A tryptophan is the most distinctive residue of this site on an HTH hxlR-type domain-containing protein from Bacteroidales. Projecting from a helix, its indole offers both a broad face for packing and an NH for hydrogen bonding. The rest of the site is largely helical and nonpolar, interrupted by a few polar and charged side chains.

Target sequence: MTNKNVDPAYLACPIRQVISRFGDKWSMLVLYSLHNSETGVLRFSELHKHMTDCSQKMLSSTLKNLEQYNLIHREVYPVVPPRVEYSLTDTGKSLMPAISSLIDWANLHFDDVVTKQIL

The binder is a 69-residue miniprotein with an N-terminal loop and three helices.

Starting sequence: SALEFFSDKQLRLMQIAAIIAVIMKKHGASDKELEELERKQIRKLKKENITREDEDEIIRVLAEFLKRR

Computed backbone of the complex, before any changes:
Amino acid sequence: MTNKNVDPAYLACPIRQVISRFGDKWSMLVLYSLHNSETGVLRFSELHKHMTDCSQKMLSSTLKNLEQYNLIHREVYPVVPPRVEYSLTDTGKSLMPAISSLIDWANLHFDDVVTKQIL
Amino acid sequence: SALEFFSDKQLRLMQIAAIIAVIMKKHGASDKELEELERKQIRKLKKENITREDEDEIIRVLAEFLKRR
């Protein structure tokens, strides 16, 4: 028993810290889009196609934050114009079981729990 | 995506539950134990006011699960 303290207070802080790094819906959709892409690599415009109601400014900010937290990798190829590509880091990949489960659950249950808010 | 239909507080509760479910599955949780988590999650998601105490109650499911191991 390496962790003898199962007090909810000890569990809550690390769980909330992890969530603060990816917990907005745009961050989760970026990670999900990269995970589900055929190549594992997407450009800005390709990501934006999955999130048409996300402004380019919001997507840019989202990508900057995810890179800062080491959840995605940004690669710049020195061509004219420069090609910029995004992919999951190993840390980002490790989050995908939780994020995929959340999105799958949302798709299955949104009629049950959120219909009042849609209207 | 379905995520746009959830409030920020609903998404936060769902994120907590998803992380907890992954941890519980890694530690061998039964389908019944995961159903208990899901039932509590659904009940709280239907509330008008989701509070930090609601989140802590979901986290407590993990704490109680780990104690029973």

At the outset, the binder's loop lies against target F110 and its neighbours, helix 1 crosses target I19 and L102, helix 2 meets the tryptophan, W105, and helix 3 runs from target R16 to V6. Binding has not been measured, and every structure and effect described here is a computed prediction. Each mutant is made from the working design, meaning the best so far, and is compared with it. Changes always refer to the binder, and target residues are identified as such.

## Mutant 1: F5I/I19E

Predicted affinity falls sharply with F5I/I19E. In the starting design, loop residue F5 rests on target F110, and I19 of helix 1 lies against target I15 and I19. The mutant cannot be placed reliably, so its contacts are unknown. Pressing a carboxylate into a nonpolar patch is a plausible cost, although loss of the aromatic ring may contribute.

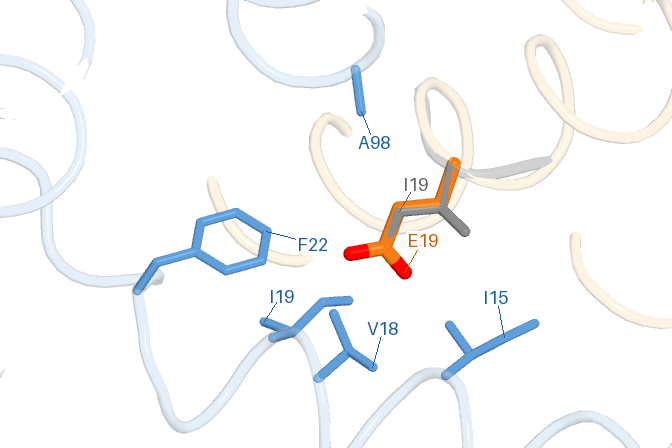
I19E laid onto the earlier pose near target I15, I19 and F22, with the old side chain gray, the new one orange and target residues blue. The close-ups each come from a single predicted structure, whose polar contacts are dashed; the text goes by what most predictions agree on, which may be fewer bonds.

## Mutant 2: K67A

The K67A mutant is predicted to associate with the target about as readily as the working design. K67, late in helix 3, leans on target V6, which alanine only grazes. Binder L66 also leaves that valine, while F5 reaches target V114. The long lysine side chain appears dispensable, but the change is not adopted.

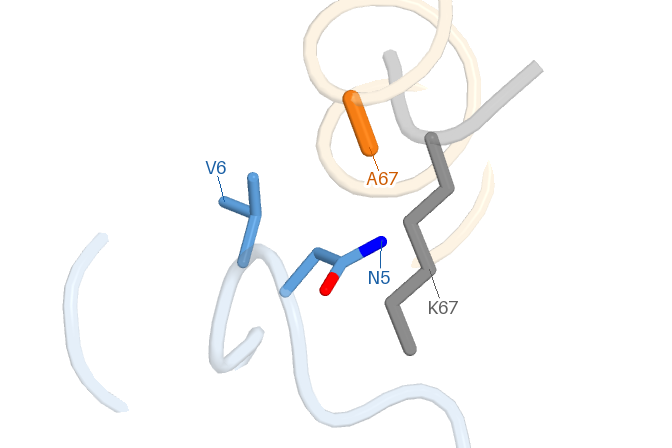
K67A beside target N5 and V6.

## Mutant 3: I16F/E38I

With I16F/E38I, the binder is expected to bind far less tightly. I16 of helix 1 fits against target I15 and I19, while E38 of helix 2 hydrogen-bonds to target W105 and H109. No dependable complex emerges for the mutant. Phenylalanine may be too bulky, and an isoleucine side chain cannot hydrogen-bond, so either change could be responsible.

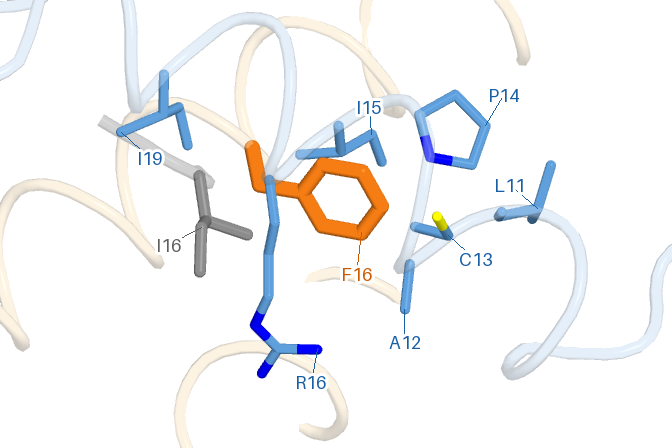
I16F superimposed on the earlier pose, near target I15, R16 and I19.

## Mutant 4: I16L/A63I

Of the working design and the I16L/A63I mutant, the better predicted binder is the working design. L16 keeps contact with target I19 but loses target I15. In helix 3, I63 meets target P8 as alanine does, yet binder I59, R60 and L62 part from target I15, P8 and L11, respectively. The larger residue may prop the helix away, though its effect cannot be separated from that of I16L.

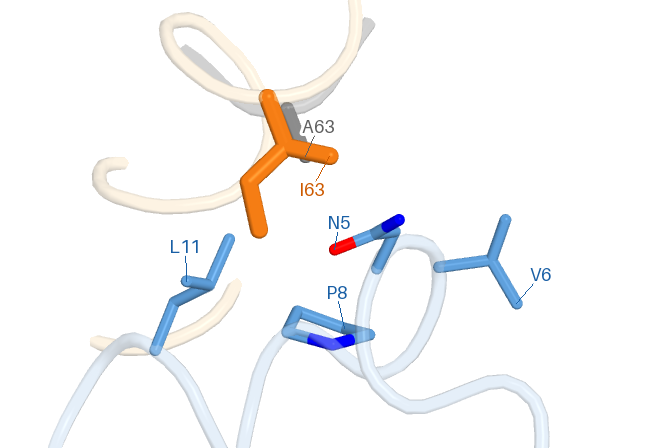
A63I among target V6, P8 and L11.

## Mutant 5: Q15F/R52E

Predicted affinity is essentially retained with Q15F/R52E. In helix 1, F15 gives up glutamine's hydrogen bond to the backbone of target G23, keeps the surrounding packing and reaches target I99. In helix 3, E52 removes a positive charge near target R16 but scarcely contacts it. Gains and losses may cancel, and the working design stands.

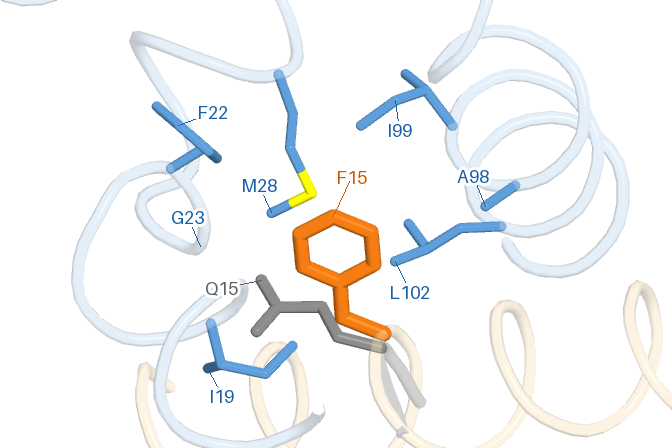
Q15F surrounded by target I19, G23, M28, I99 and L102.

## Mutant 6: L62Q/L66K

The L62Q/L66K mutant is predicted to associate far less readily than the working design. These helix 3 leucines cover target L11 and V6, respectively, and their replacement leaves no trustworthy bound arrangement. An amide and a charged amine probably make poor partners for this nonpolar stretch, although the share due to each is unknown.

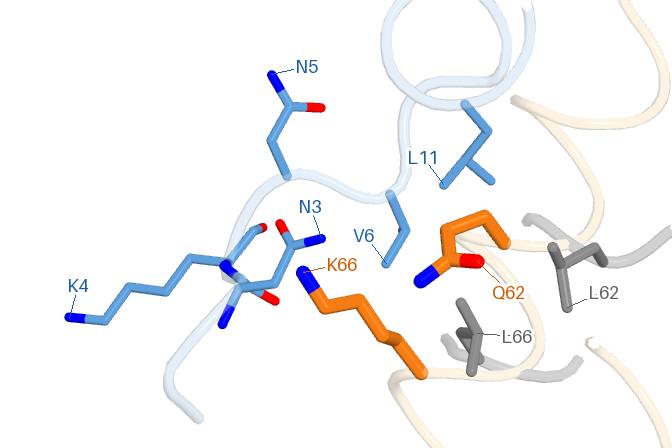
L62Q/L66K laid onto the earlier pose beside target V6 and L11.

## Mutant 7: R52H

With R52H, the binder is expected to bind about as tightly as before. Histidine stays against target R16 and replaces a like-charge pairing with a hydrogen bond, while binder E55 loses its packing on that arginine. The apparently friendlier chemistry brings no clear net benefit, and R52 remains.

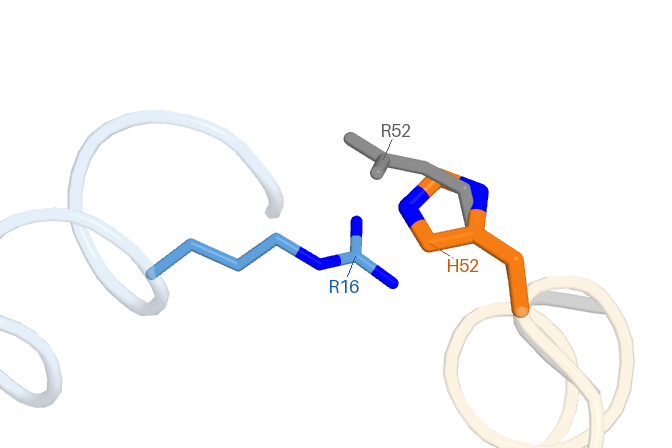
R52H next to target R16.

## Mutant 8: A21R/E38N

Between the working design and A21R/E38N, the better predicted binder is the mutant. A21 of helix 1 has no steady partner, whereas R21 hydrogen-bonds to target S101 and lies against target W105. N38 preserves the hydrogen bonds to target W105 and H109 with a shorter, neutral side chain. Binder A18 and I42 also gain contact with target S101 and H109, respectively. Fuller engagement of the tryptophan's helix probably explains the gain, and both changes are carried forward.

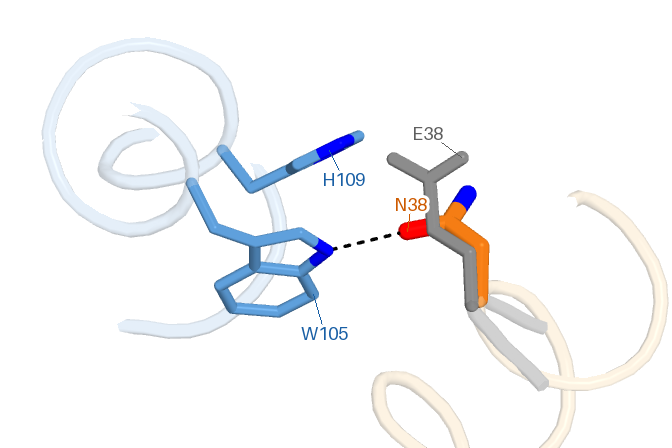
E38N with target W105 and H109.

## Mutant 9: I16Q

Predicted affinity diminishes with I16Q. Glutamine still reaches target I15 and I19, but it presents an amide to hydrocarbon, presumably shedding water without a compensating hydrogen bond. Binder R12 and E55 also stop packing against target R16. Because this change stands alone, it shows that position 16 matters in its own right.

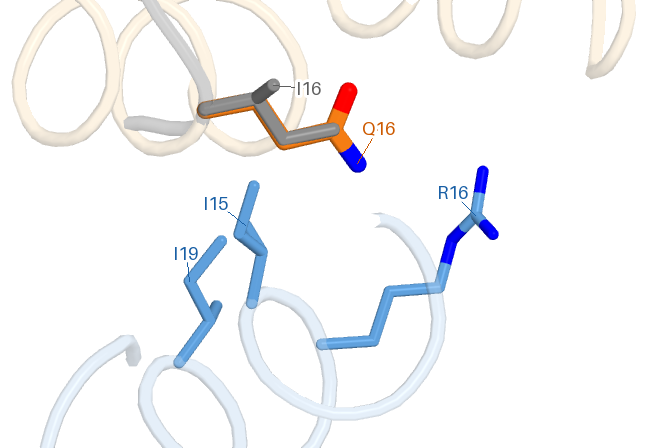
I16Q facing target I15, R16 and I19.

## Mutant 10: I20L/I59P

The I20L/I59P mutant is predicted to associate less readily than the working design. Position 20 in helix 1 only brushes target I15 with either side chain. I59 of helix 3 spans target P8, A12 and I15, of which proline retains only A12, and binder R21 loses its hydrogen bond to target S101. Proline, short and disruptive to helices, is the likelier cause.

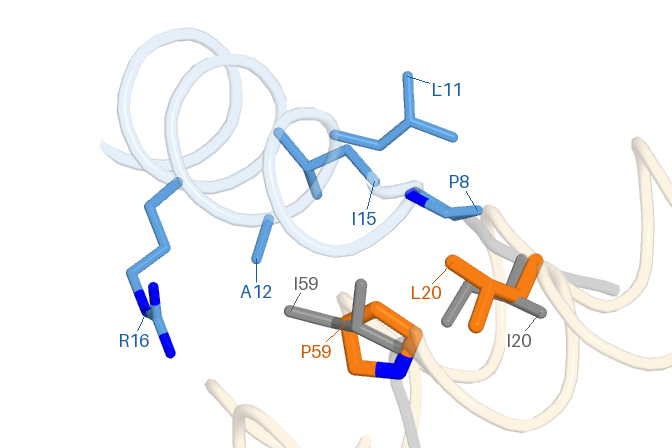
I20L/I59P near target P8, A12 and I15.

## Mutant 11: L45F/A63G

With L45F/A63G, the binder is expected to bind less tightly. F45 in helix 2 keeps leucine's partners, target W105 and V113, but G63 lets go of target P8. Binder I16 also loses target I15 and I19. New contacts, including a salt bridge from binder K46 to target D112, evidently do not compensate. Glycine may loosen helix 3, or the larger ring may shift the fit.

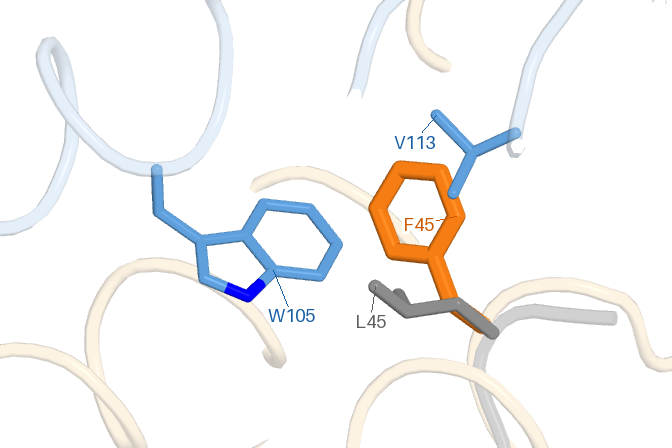
L45F against target W105 and V113.

## Mutant 12: Q15L/K25Q

Of the working design and Q15L/K25Q, the mutant is predicted to be the better binder. L15 surrenders the hydrogen bond to target G23, keeps target I19 and L102, and adds target F22 and M28. Binder position 25 has no steady contact before or after. Nearby packing rearranges, with binder L11 reaching target K25 and binder I19 leaving target I15 and I19. Leucine's fit to a nonpolar hollow is the likely benefit, though it is not tested alone. Both changes enter the working design.

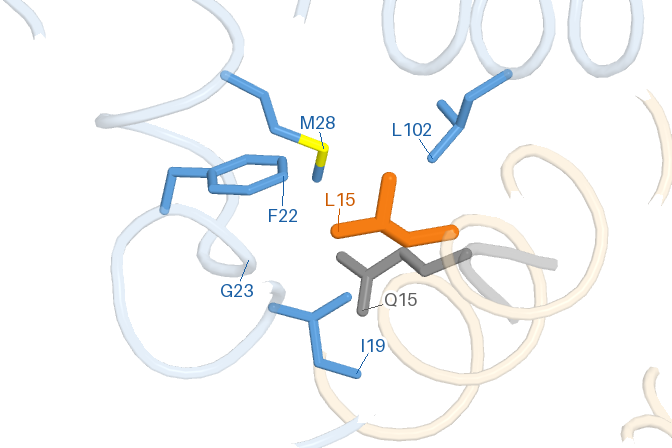
Q15L among target I19, F22, G23, M28 and L102.

## Mutant 13: R12I/V22T

Computed affinity drops steeply with R12I/V22T, both in helix 1. Despite its like charge near target R16, R12 packs against target I19, which isoleucine hardly reaches. T22 loses valine's contact with target P97. Between them, binder L15, I16 and A18 each shed contact, suggesting that the whole helix sits less well.

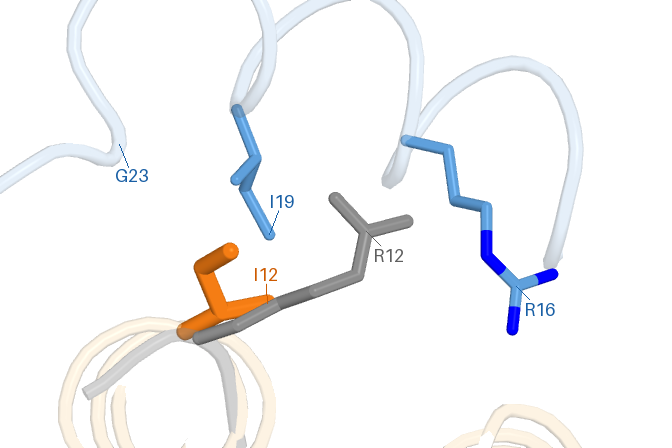
R12I near target R16, I19 and G23.

## Mutant 14: R21Q/Q41M

The R21Q/Q41M mutant is modelled as associating much less readily than the working design. Q21 keeps the hydrogen bond to target S101 but no longer covers target W105, while M41 in helix 2 touches the indole as glutamine does. Binder N38 loses its hydrogen bond to target H109. Arginine's packing on the ring may therefore be important, although methionine could share the blame.

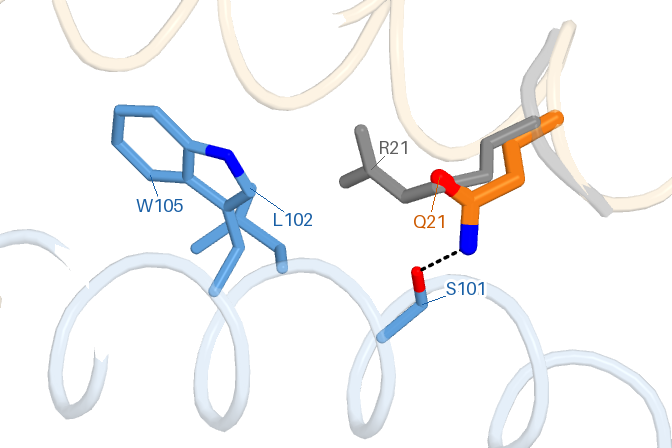
R21Q beside target S101, L102 and W105.

## Mutant 15: K67A

With K67A, now made in the updated working design, the binder is expected to bind about as tightly. Alanine maintains the contact with target V6, and no other contacts shift. The lysine's charge again seems to contribute little, and the working design is unchanged.

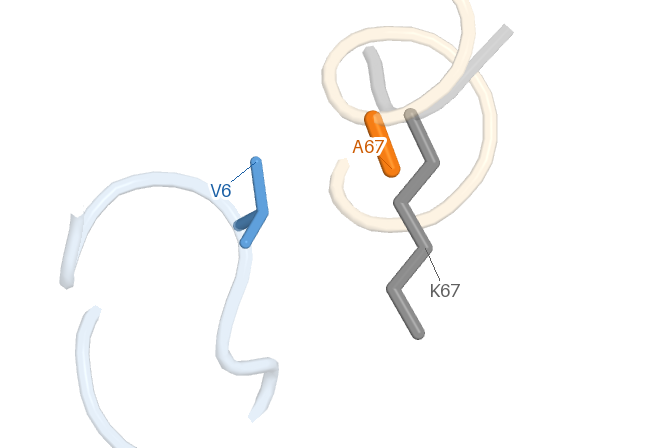
K67A alongside target V6.

## Mutant 16: F6Y/A18G

Between the working design and F6Y/A18G, the better predicted binder is the working design, by a wide margin. In the loop, Y6 hydrogen-bonds to the backbone of target A106 and trades target V114 for F110. In helix 1, G18 loses alanine's contacts with target S101 and L102, and binder R21 comes off target W105. Glycine may leave a gap and weaken the helix, but a cost from tyrosine cannot be excluded.

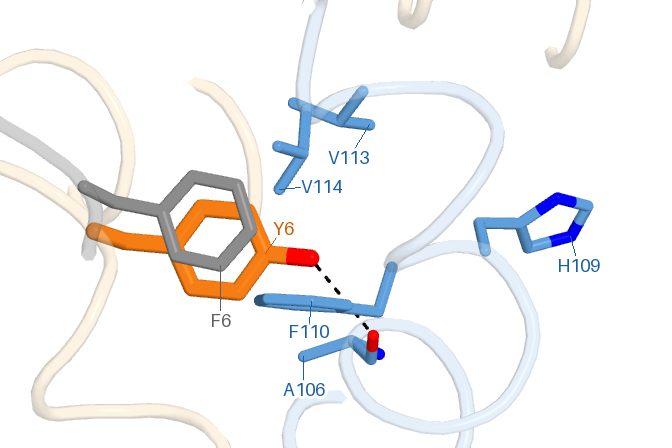
F6Y among target A106, F110, V113 and V114.

## Mutant 17: F5Y/K67E

Predicted affinity holds roughly steady with F5Y/K67E. Y5 keeps an aromatic ring on target F110 and adds target V114. E67 still meets target V6, although binder L66 no longer does. Both the hydroxyl and the reversed charge appear tolerated, but neither is carried forward.

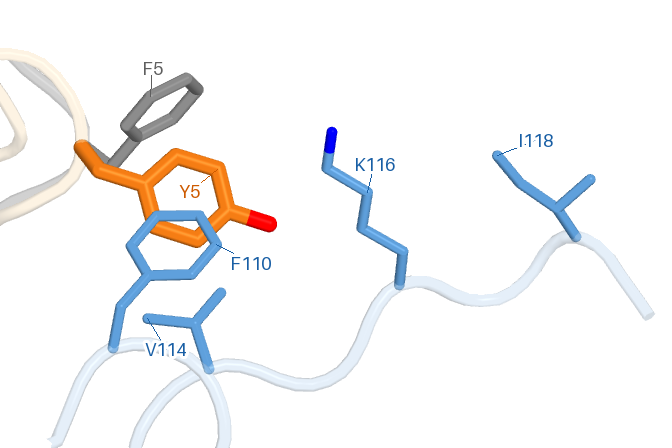
F5Y near target F110 and V114.

## Mutant 18: A2I

The A2I mutant is predicted to associate more readily than the working design. At this loop position alanine touches only target A106, whereas isoleucine extends to target N107 and F110 as well. Binder S1 gains target L29, while R60 leaves target P8. The larger side chain probably buries more nonpolar surface, and the change is kept.

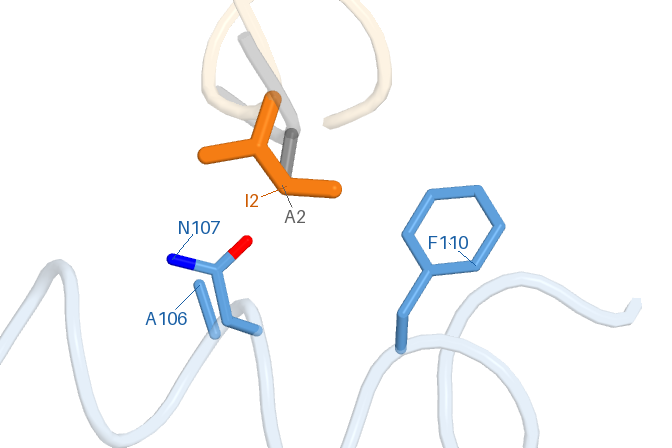
A2I against target A106, N107 and F110.

## Mutant 19: N38S/I42L

With N38S/I42L, the binder is expected to bind about as tightly as the working design. S38 keeps the hydrogen bond to target W105, and L42 stays on its ring. Both lose target H109, while leucine picks up target D112. Contact with the histidine thus seems replaceable, though the pair is not adopted.

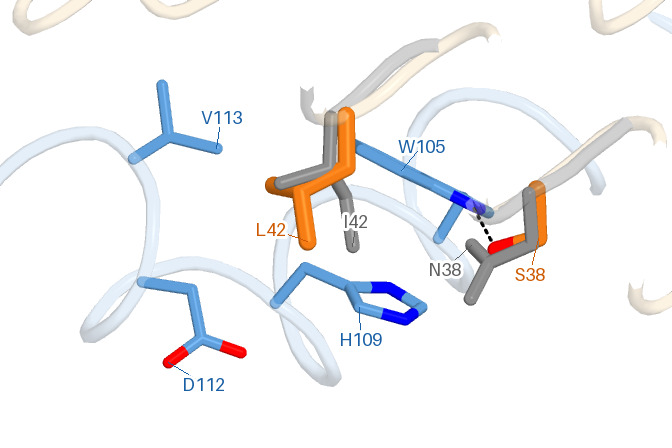
N38S/I42L with target W105, H109 and D112.

## The resulting design

The best design overall carries A2I/Q15L/A21R/K25Q/E38N. It is predicted to bind far better than the starting design, and its interface is modelled with confidence.

Final sequence: SILEFFSDKQLRLMLIAAIIRVIMQKHGASDKELEELNRKQIRKLKKENITREDEDEIIRVLAEFLKRR

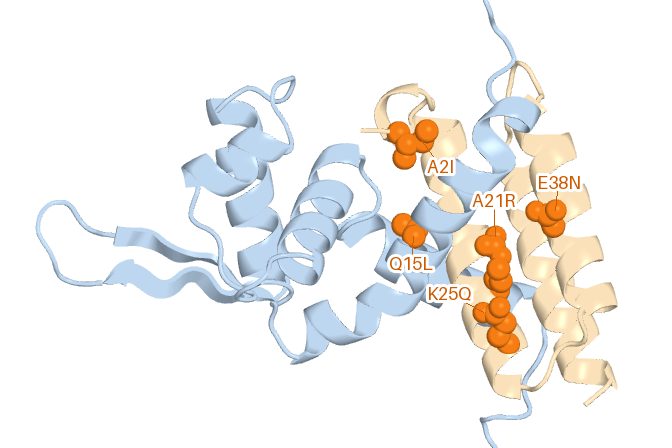
The whole final complex, with the target pale blue, the binder pale orange and side chains that differ from the start as orange spheres.

## What the target wants

The predictions favor a binder that surrounds target W105 with both packing and hydrogen bonds. Binder M14, Q41, I42 and L45 line the indole, arginine at 21 links it to target S101, and position 38 supplies a small polar partner such as asparagine or serine.

Elsewhere they favor well-fitted nonpolar side chains. In the loop, these are isoleucine at 2 and aromatic rings at 5 and 6 around target F110. Helix 1 does best with leucine at 15 near target F22 and M28, isoleucine at 16 on target I15 and I19, alanine at 18 and valine at 22. Helix 3 covers the target's N-terminal stretch with I59, L62, A63 and L66. Binder positions 52 and 67 accept varied chemistry, and no mutant that removes a positive charge near target R16 improves predicted binding.

The predictions disfavor polar or charged replacements at binder positions 16, 19, 62 and 66, glycine or proline within the contacting helices, and shorter substitutes for R12 and R21. Most of these preferences are inferred from paired changes. The most directly supported are isoleucine over alanine at 2, isoleucine over glutamine at 16, and the tolerance at 52 and 67.